# Fitting a nanobody to a Roseivirga monooxygenase family protein

A phenylalanine, the second of two in a row along a strand, is the landmark of this site on an antibiotic biosynthesis monooxygenase family protein from Roseivirga. The site also takes in a helical surface bearing lysines, methionines and an aspartate, and a tyrosine in a loop. The binder is a nanobody of 124 residues. None of these designs has been made or assayed; structures and outcomes alike are computed.

Target sequence: MSKEHIKEIVIYRIKPQRSKDFMEKGLPELRQIAKGFTGMVSHTTHQCVGQPELFIDVVEWESLHYAEEAAKQMDAKMKAGEAPNMIDTYEKTEFFNHFKIIH

Starting nanobody: QVQLVESGGGSVQAGGSLRLSCAASGSISSFNAMAWFRQAPGKGREGVAVIRNGKTYYDAVKGRFTISQDNAKNTLYLQMNSLKPEDTAMYYCAAIDYNINGDVSVGGFLYNYWGQGTQVTVSS

In silico complex, binder last:
Amino acid sequence: MSKEHIKEIVIYRIKPQRSKDFMEKGLPELRQIAKGFTGMVSHTTHQCVGQPELFIDVVEWESLHYAEEAAKQMDAKMKAGEAPNMIDTYEKTEFFNHFKIIH
Amino acid sequence: QVQLVESGGGSVQAGGSLRLSCAASGSISSFNAMAWFRQAPGKGREGVAVIRNGKTYYDAVKGRFTISQDNAKNTLYLQMNSLKPEDTAMYYCAAIDYNINGDVSVGGFLYNYWGQGTQVTVSS
């Protein structure tokens, strides 16, 4: 059983000129789904200061197991159409990984 | 910017075979993972096969399709045998170029490079 909290970093791009639609419609869908995941400690979303379509989500999980299960559940919910505005505005993931907290 | 271009799609009768190719503009040996996805009309995009560090992973098509790569030609392949009408879809090549640990078969959102797709149509 892992007892170490994990930081999940997702850097992603929204389609050109769609960041307002994402923030108003897509992001609420994403965050509402994420609230339902077991083991989430915190979830912050940030927009890049000079690149309005570039975003970073920082998620803290109680363990790597919860983070990995949430990724599977998120994928399934996206496929089931539960976040249509998020899907419509999302361009691509630039980076995704999990990190141990060491300070 | 890496570009991925699929080819080899077409129409084939059920029971037939096709080989899809995906040409990359850069070295495919530097990708963390490569994969084939497909999307049938009116359906969501689904994973078909993944290759990562020489290991292969398959979804519902195991035993009929084979993913492989040729690093010298910078080309990913999907050999499709015993084709069925339900295999009719647009097939996409995809890749991850960043370092990620863990399961890369769980979602297309992890893949940050995509081709335009090649159509496969299987008639009865």

Numbering is sequential along each chain and follows no antibody scheme. Every edit is to the binder, in its CDR3 loop unless stated otherwise. Each trial starts from the running best and is compared with it.

## CDR3 and the helix around target D75

Trial 1 makes G108S in the starting design, which has no reliable placement on the target. Is the edit predicted to weaken or strengthen the association?

Result: It does neither, and G108 stays. The serine only grazes target D75, probably too little to anchor the loop.

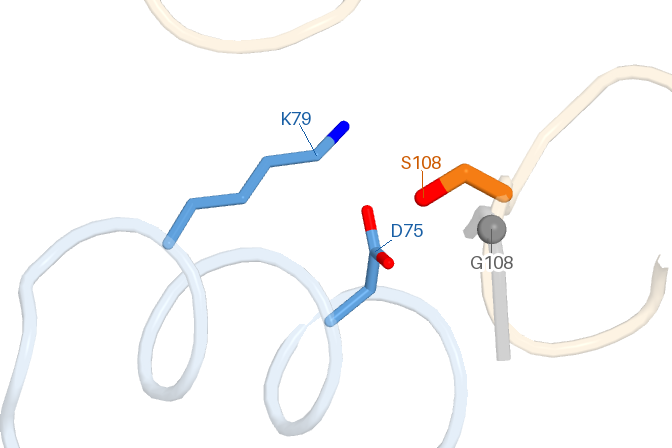
G108S near target D75 and K79, with the old side chain in gray, the new one in orange and target residues in blue. Only one of the repeated predictions is pictured each time, with dashes for its possible hydrogen bonds; some don't hold up in repeat predictions, and the text doesn't count them.

Trial 2 combines D97S and G107L, still with no dependable starting contacts. Would this variant be expected to bind less well than the running best?

Result: No, better, and both edits carry forward. Binder L107 lies against target A71, K72 and D75, while S97 makes no lasting contact. Leucine plausibly supplies a nonpolar surface for the helix, though removing the aspartate could also help.

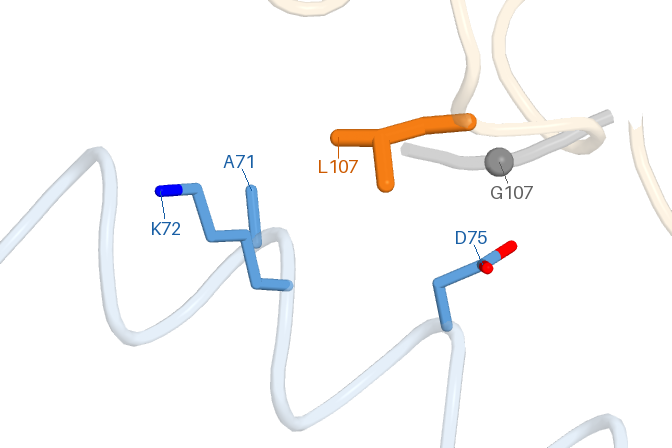
G107L with target A71, K72 and D75.

Trial 3 makes F109T. The phenylalanine rests on target A71, D75 and F96, and its backbone hydrogen-bonds to target T93. For predicted binding, is this an upgrade or a downgrade?

Result: A large downgrade, so F109 stays. The binder can no longer be placed reliably. Threonine is probably too small and polar to cover this surface between helix and strand.

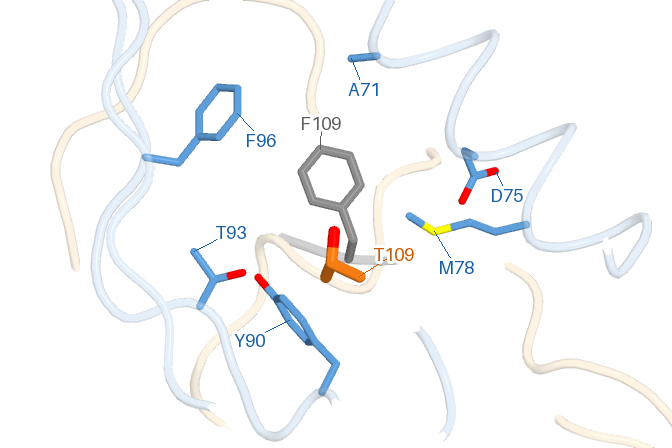
F109T among target A71, D75, M78, Y90, T93 and F96.

Trial 4 makes G108L, replacing a glycine that just brushes target D75. Is this a favourable change for predicted binding?

Result: Yes, favourable, and it joins the running best. Binder L108 rests against target K79 and hydrogen-bonds through its backbone to target D75. Binder N101 also gains a hydrogen bond to target N97. Leucine likely suits the hydrocarbon stem of the lysine in a way that serine cannot.

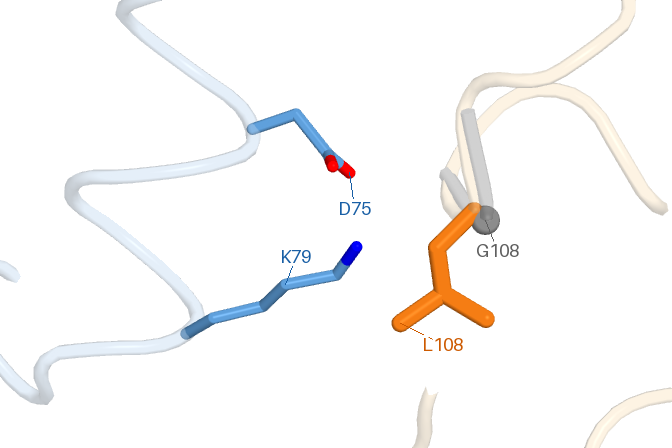
G108L beside target D75 and K79.

## The strand around target F96 and the neighbouring helix

Trial 5 pairs Y98H with L108K. Binder Y98 lies along target T93, E94, F95 and F96, while L108 engages target D75 and K79. Would the pair be expected to raise or lower binding?

Result: Lower it sharply, and neither edit is kept. No trustworthy pose remains. Histidine offers less surface than tyrosine, and lysine brings positive charge near target K79, so either could be responsible.

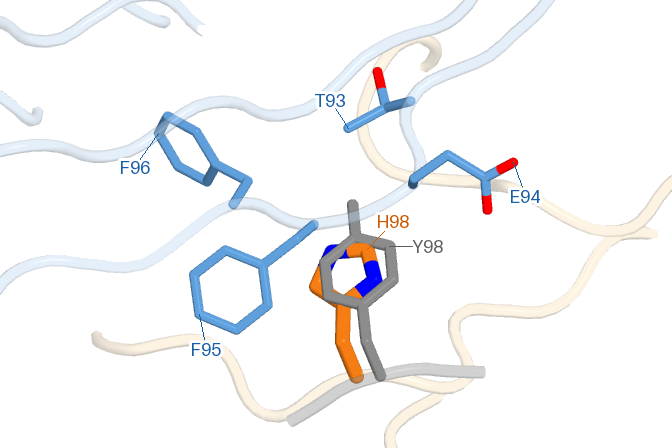
Y98H with target T93, E94, F95 and F96.

Trial 6 makes Y98W alone, changing the tyrosine that spans target T93 to F96. Does it raise predicted binding?

Result: It doesn't; it lowers it greatly, and Y98 stays. The binder's placement becomes uncertain. An aromatic ring alone seems insufficient here, and the fit may depend on tyrosine's shape or hydroxyl.

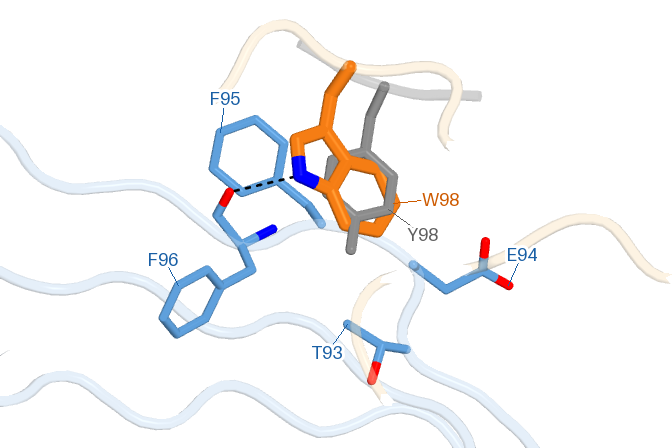
Y98W beside the target strand from T93 to F96.

Trial 7 combines N101R and N112I. Binder N101 contacts target N97, hydrogen-bonding to it through side chain and backbone, and also bonds to the backbone of target H98. Binder N112 hydrogen-bonds to the backbone of target T93. Does the pair weaken or strengthen the modelled association?

Result: It weakens it severely and is dropped. No reliable pose emerges. Isoleucine's side chain cannot hydrogen-bond and arginine is much longer than asparagine, but their effects cannot be separated here.

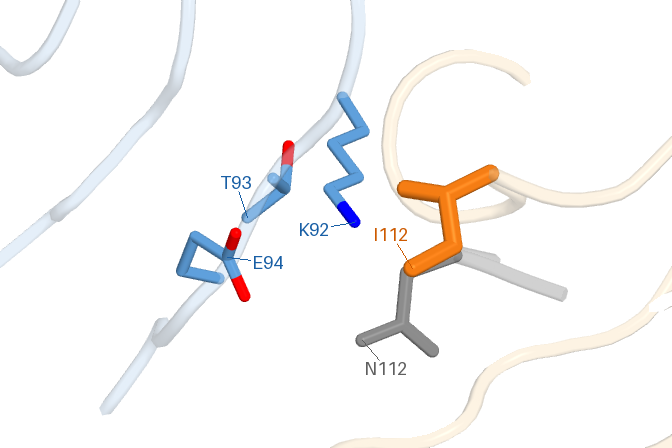
N112I near target K92, T93 and E94.

Trial 8 makes L108F, where leucine touches target K79 and bonds through its backbone to target D75. Would this variant be expected to bind less well than the running best?

Result: Yes, far less well, so L108 stays. The ring meets target M78 in place of those partners, and binder N112 loses its bond to target T93. The bulkier residue may pull the loop out of position.

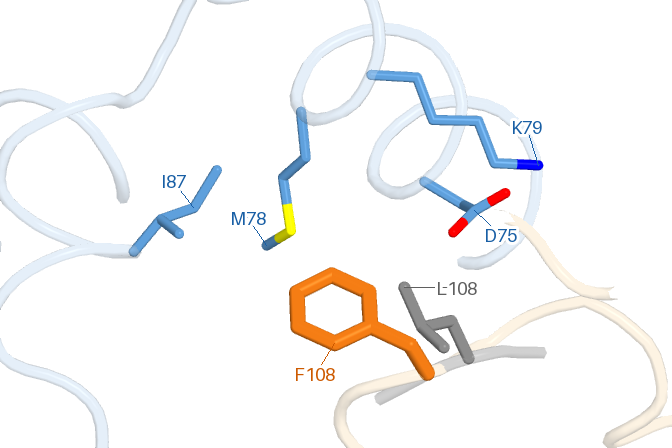
L108F with target D75, M78, K79 and I87.

Trial 9 pairs Y98L with D103Y. The tyrosine covers target T93 to F96, whereas binder D103 has no regular partner on the target. Is the variant a predicted upgrade or downgrade for binding?

Result: A steep downgrade, and both edits are discarded. The binder has no dependable placement. Losing the flat tyrosine ring is a plausible cause, although D103Y may contribute.

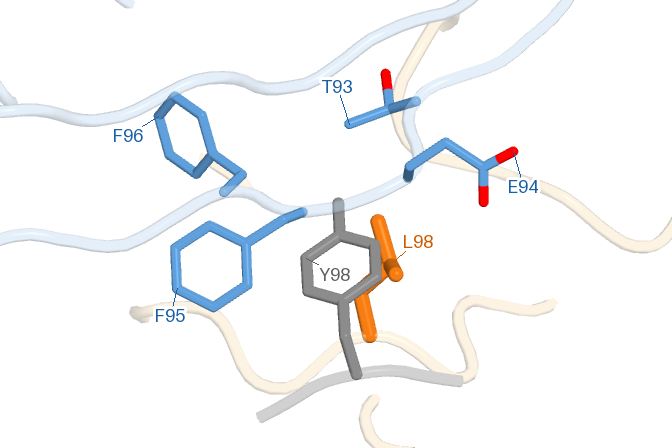
Y98L alongside target T93, E94, F95 and F96.

Trial 10 makes D103N and V104S, at two positions without persistent target contact. Could you say whether this is favourable for predicted binding?

Result: It is neutral, and the running best is unchanged. Neither new residue engages the target. Binder F109 gains packing and a backbone hydrogen bond with target D75, while N101 loses a bond to target N97. These positions probably tolerate the edits because they contribute little directly to the interface.

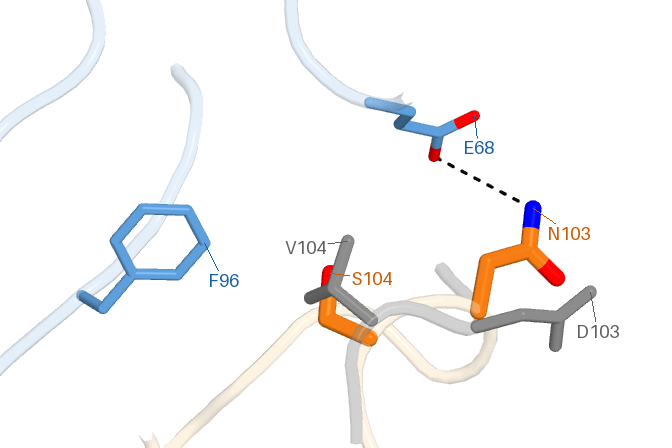
D103N and V104S with target E68 and F96.

Trial 11 combines Y98K and L110F. Binder Y98 spans target T93 to F96, and L110 also leans on target F96. Would the pair be expected to raise or lower binding?

Result: Lower it, by a wide margin, and neither is kept. Binder K98 finds no stable contact and F110 only skims target T93. The pose shifts, bringing binder N99 to target F95 and F96, and binder I100 to target T93. Binder L107 leaves target A71 and K72, and N101 loses its backbone bond to target N97. One or both original side chains likely keep the loop aligned.

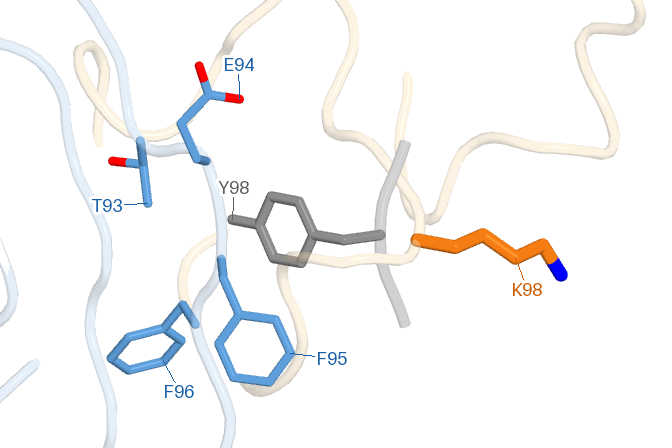
Y98K and target residues T93 to F96.

Trial 12 makes N112D, at the asparagine that hydrogen-bonds to the backbone of target T93. Does it raise predicted binding?

Result: It doesn't; it lowers it, so N112 stays. Aspartate makes only glancing contact with target K92 and T93. It has asparagine's size without the amide hydrogens, which suggests that this position needs to donate a hydrogen bond.

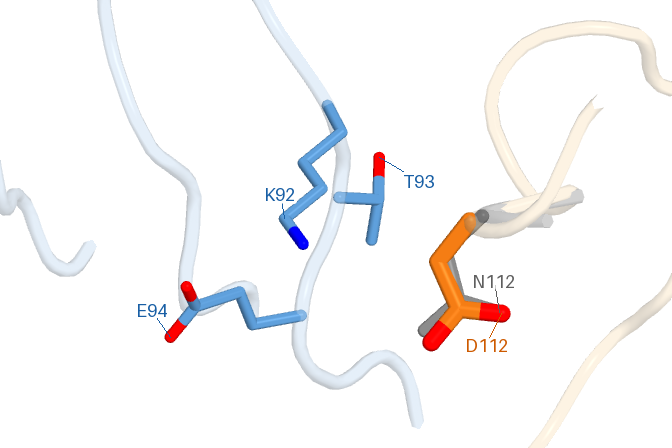
N112D with target K92, T93 and E94.

Trial 13 makes Y98P and L108P, replacing the tyrosine on target T93 to F96 and the leucine at target D75 and K79. Does this weaken or strengthen the computed association?

Result: It weakens it greatly and is set aside. Neither proline holds a contact, and the binder shifts much as in trial 11. Proline restricts the backbone and lacks an amide hydrogen, so it may distort the loop as well as remove packing.

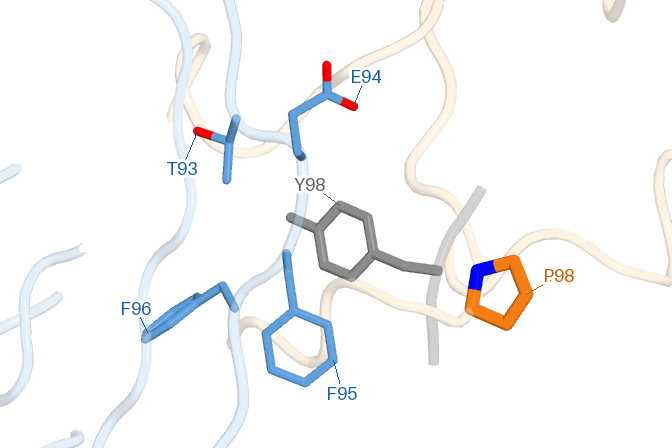
Y98P near target T93, E94, F95 and F96.

Trial 14 makes N112H, again at the residue bonded to the backbone of target T93. Would this variant be expected to bind less well than the running best?

Result: Yes, much less well, and N112 remains. Histidine sits against target K92 without making the hydrogen bond. Although it can be a donor, its ring probably cannot match the geometry of asparagine's amide.

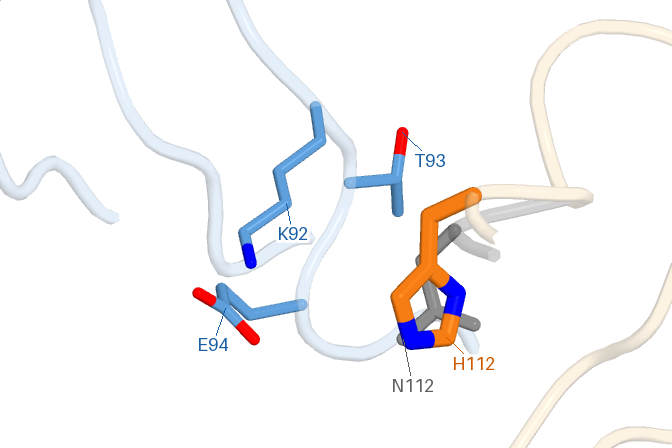
N112H beside target K92, T93 and E94.

## The helical face from target A71 to K79

Trial 15 combines Y57E, in CDR2, with V106D. Neither original residue consistently touches the target. For predicted binding, is this an upgrade or a downgrade?

Result: An upgrade, and both edits carry forward. Binder D106 forms a salt bridge and a backbone hydrogen bond with target K79, although N101 loses its bonds to target N97. The charge pair is the likeliest explanation. Binder E57 has no steady contact, but an indirect contribution cannot be excluded.

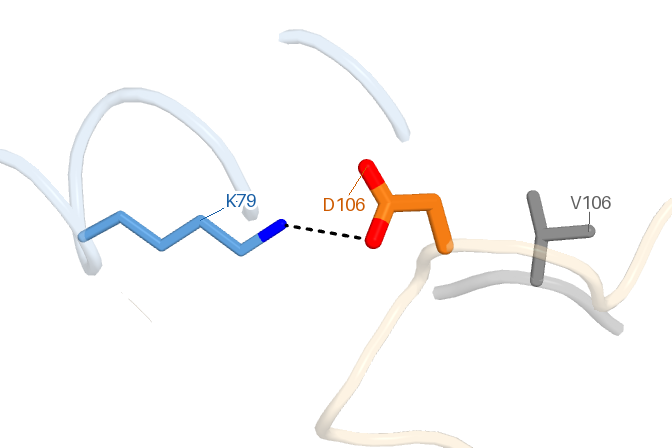
V106D with target K79.

Trial 16 pairs I100L with L107Y. Binder I100 touches target F96, and L107 covers target A71, K72 and D75. Is the change expected to be favourable for binding?

Result: No, unfavourable, and neither edit is kept. Binder Y107 retains the same partners, while L100 touches target N97 as well as F96. The contacts do not explain the loss.

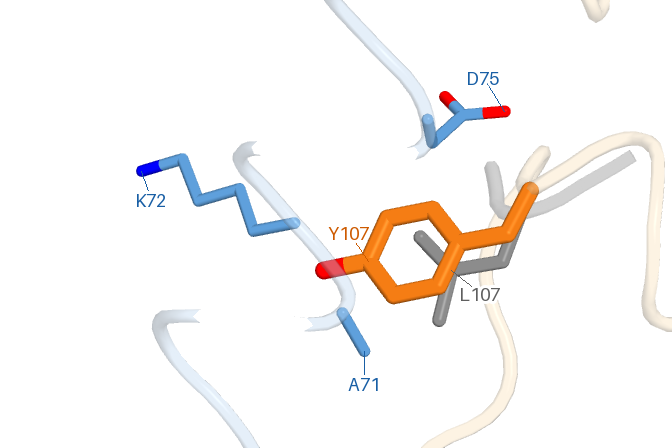
L107Y beside target A71, K72 and D75.

Trial 17 makes F109I and Y113T. In the running best, F109 rests on target F96 and bonds through its backbone to target T93, while Y113 has no lasting contact. Would the pair be expected to raise or lower binding?

Result: Raise it, most likely, and both edits are kept. Binder I109 preserves the backbone bond and nestles against target M78 and Y90. Binder N101 regains its bonds to target N97, though N112 loses packing with target K92 and D106 approaches the like-charged target D75. Isoleucine, branched like threonine but larger and nonpolar, may suit this hydrophobic patch. Y113T may share the credit.

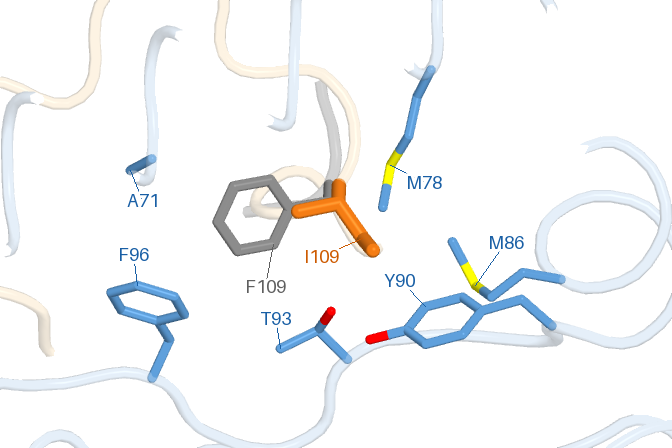
F109I among target A71, M78, M86, Y90, T93 and F96.

Trial 18 combines I100L and L107R, changing the isoleucine on target F96 and the leucine on target A71, K72 and D75. Does this raise predicted binding?

Result: It doesn't; it lowers it sharply, and the pair is dropped. Binder L100 again adds target N97, but R107 loses target K72 and L108 loses its backbone bond to target D75. Since trial 16 also contains I100L, the steeper fall may reflect repulsion between arginine and target K72, although the two trials start from different designs.

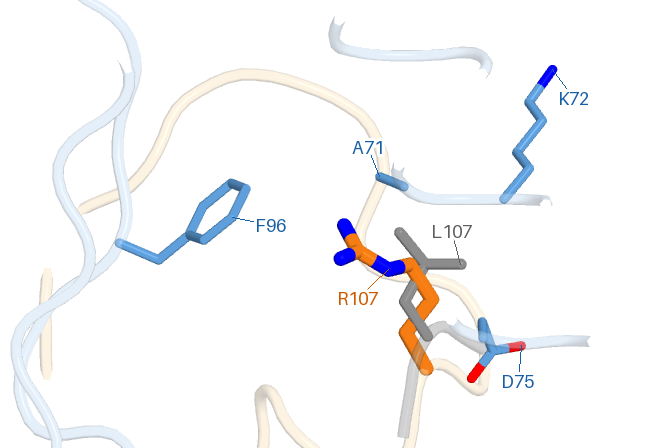
L107R with target A71, K72, D75 and F96.

Trial 19 makes L108S, where leucine lies on target K79 and its backbone bonds to target D75. Is the edit predicted to weaken or strengthen the association?

Result: It weakens it, so L108 stays. Serine keeps the backbone bond but gives up the packing, and a new backbone bond from binder framework residue R45 to target K79 apparently fails to compensate. This suggests that leucine's side chain matters in its own right.

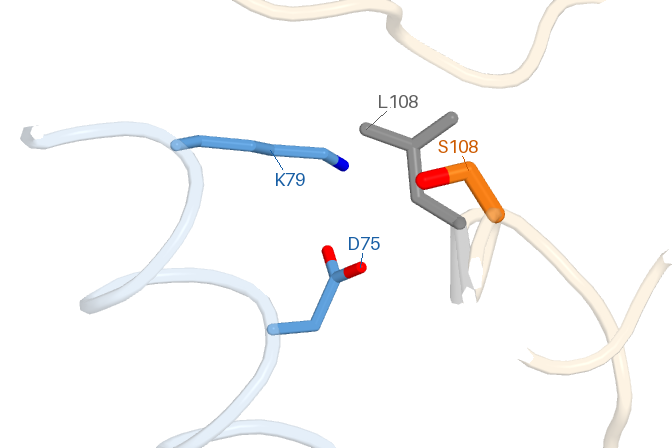
L108S near target D75 and K79.

## The whole interface

The overall best is the design from trial 17, carrying Y57E, D97S, V106D, G107L, G108L, F109I and Y113T. It is predicted to bind far better than the start, and its interface is modelled with confidence.

Final nanobody: QVQLVESGGGSVQAGGSLRLSCAASGSISSFNAMAWFRQAPGKGREGVAVIRNGKTEYDAVKGRFTISQDNAKNTLYLQMNSLKPEDTAMYYCAAISYNINGDVSDLLILYNTWGQGTQVTVSS

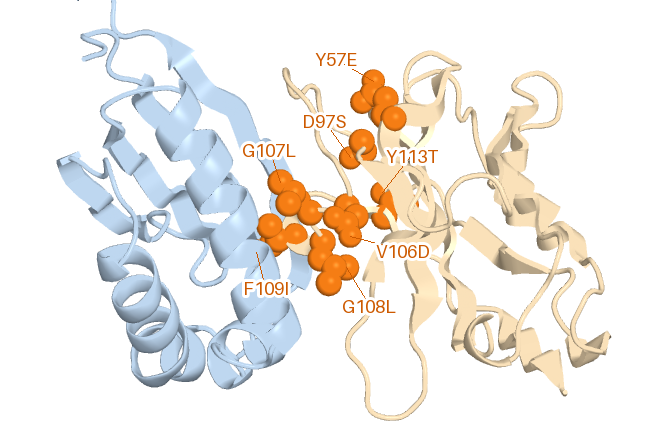
The final complex, with the target in pale blue, the binder in pale orange and side chains that differ from the start as orange spheres.

The predictions favour a CDR3 that holds both helix and strand. On the helical side, they favour leucine at binder 107 against target A71, K72 and D75, leucine at 108 against target K79, and an aspartate at 106 to pair with that lysine. Binder 109 suits a substantial nonpolar side chain, with isoleucine reaching target M78 and Y90. Of these gains, only that of L108 comes from an edit made alone.

Along the strand, they favour tyrosine at binder 98 across target T93 to F96, and asparagine at 112 to bond with the backbone of target T93. The aliphatic binder residues I100 and L110 cover target F96. Binder N101 bonds to target N97, though a design can improve while losing those bonds.

The predictions argue against tryptophan at binder 98, phenylalanine or serine in place of L108, threonine at 109, and aspartate or histidine at 112. Paired edits that replace Y98, or that combine I100L with tyrosine or arginine at 107, also fare poorly. Extra bulk is no substitute for aliphatic side chains of fitting size and precisely placed hydrogen bonds.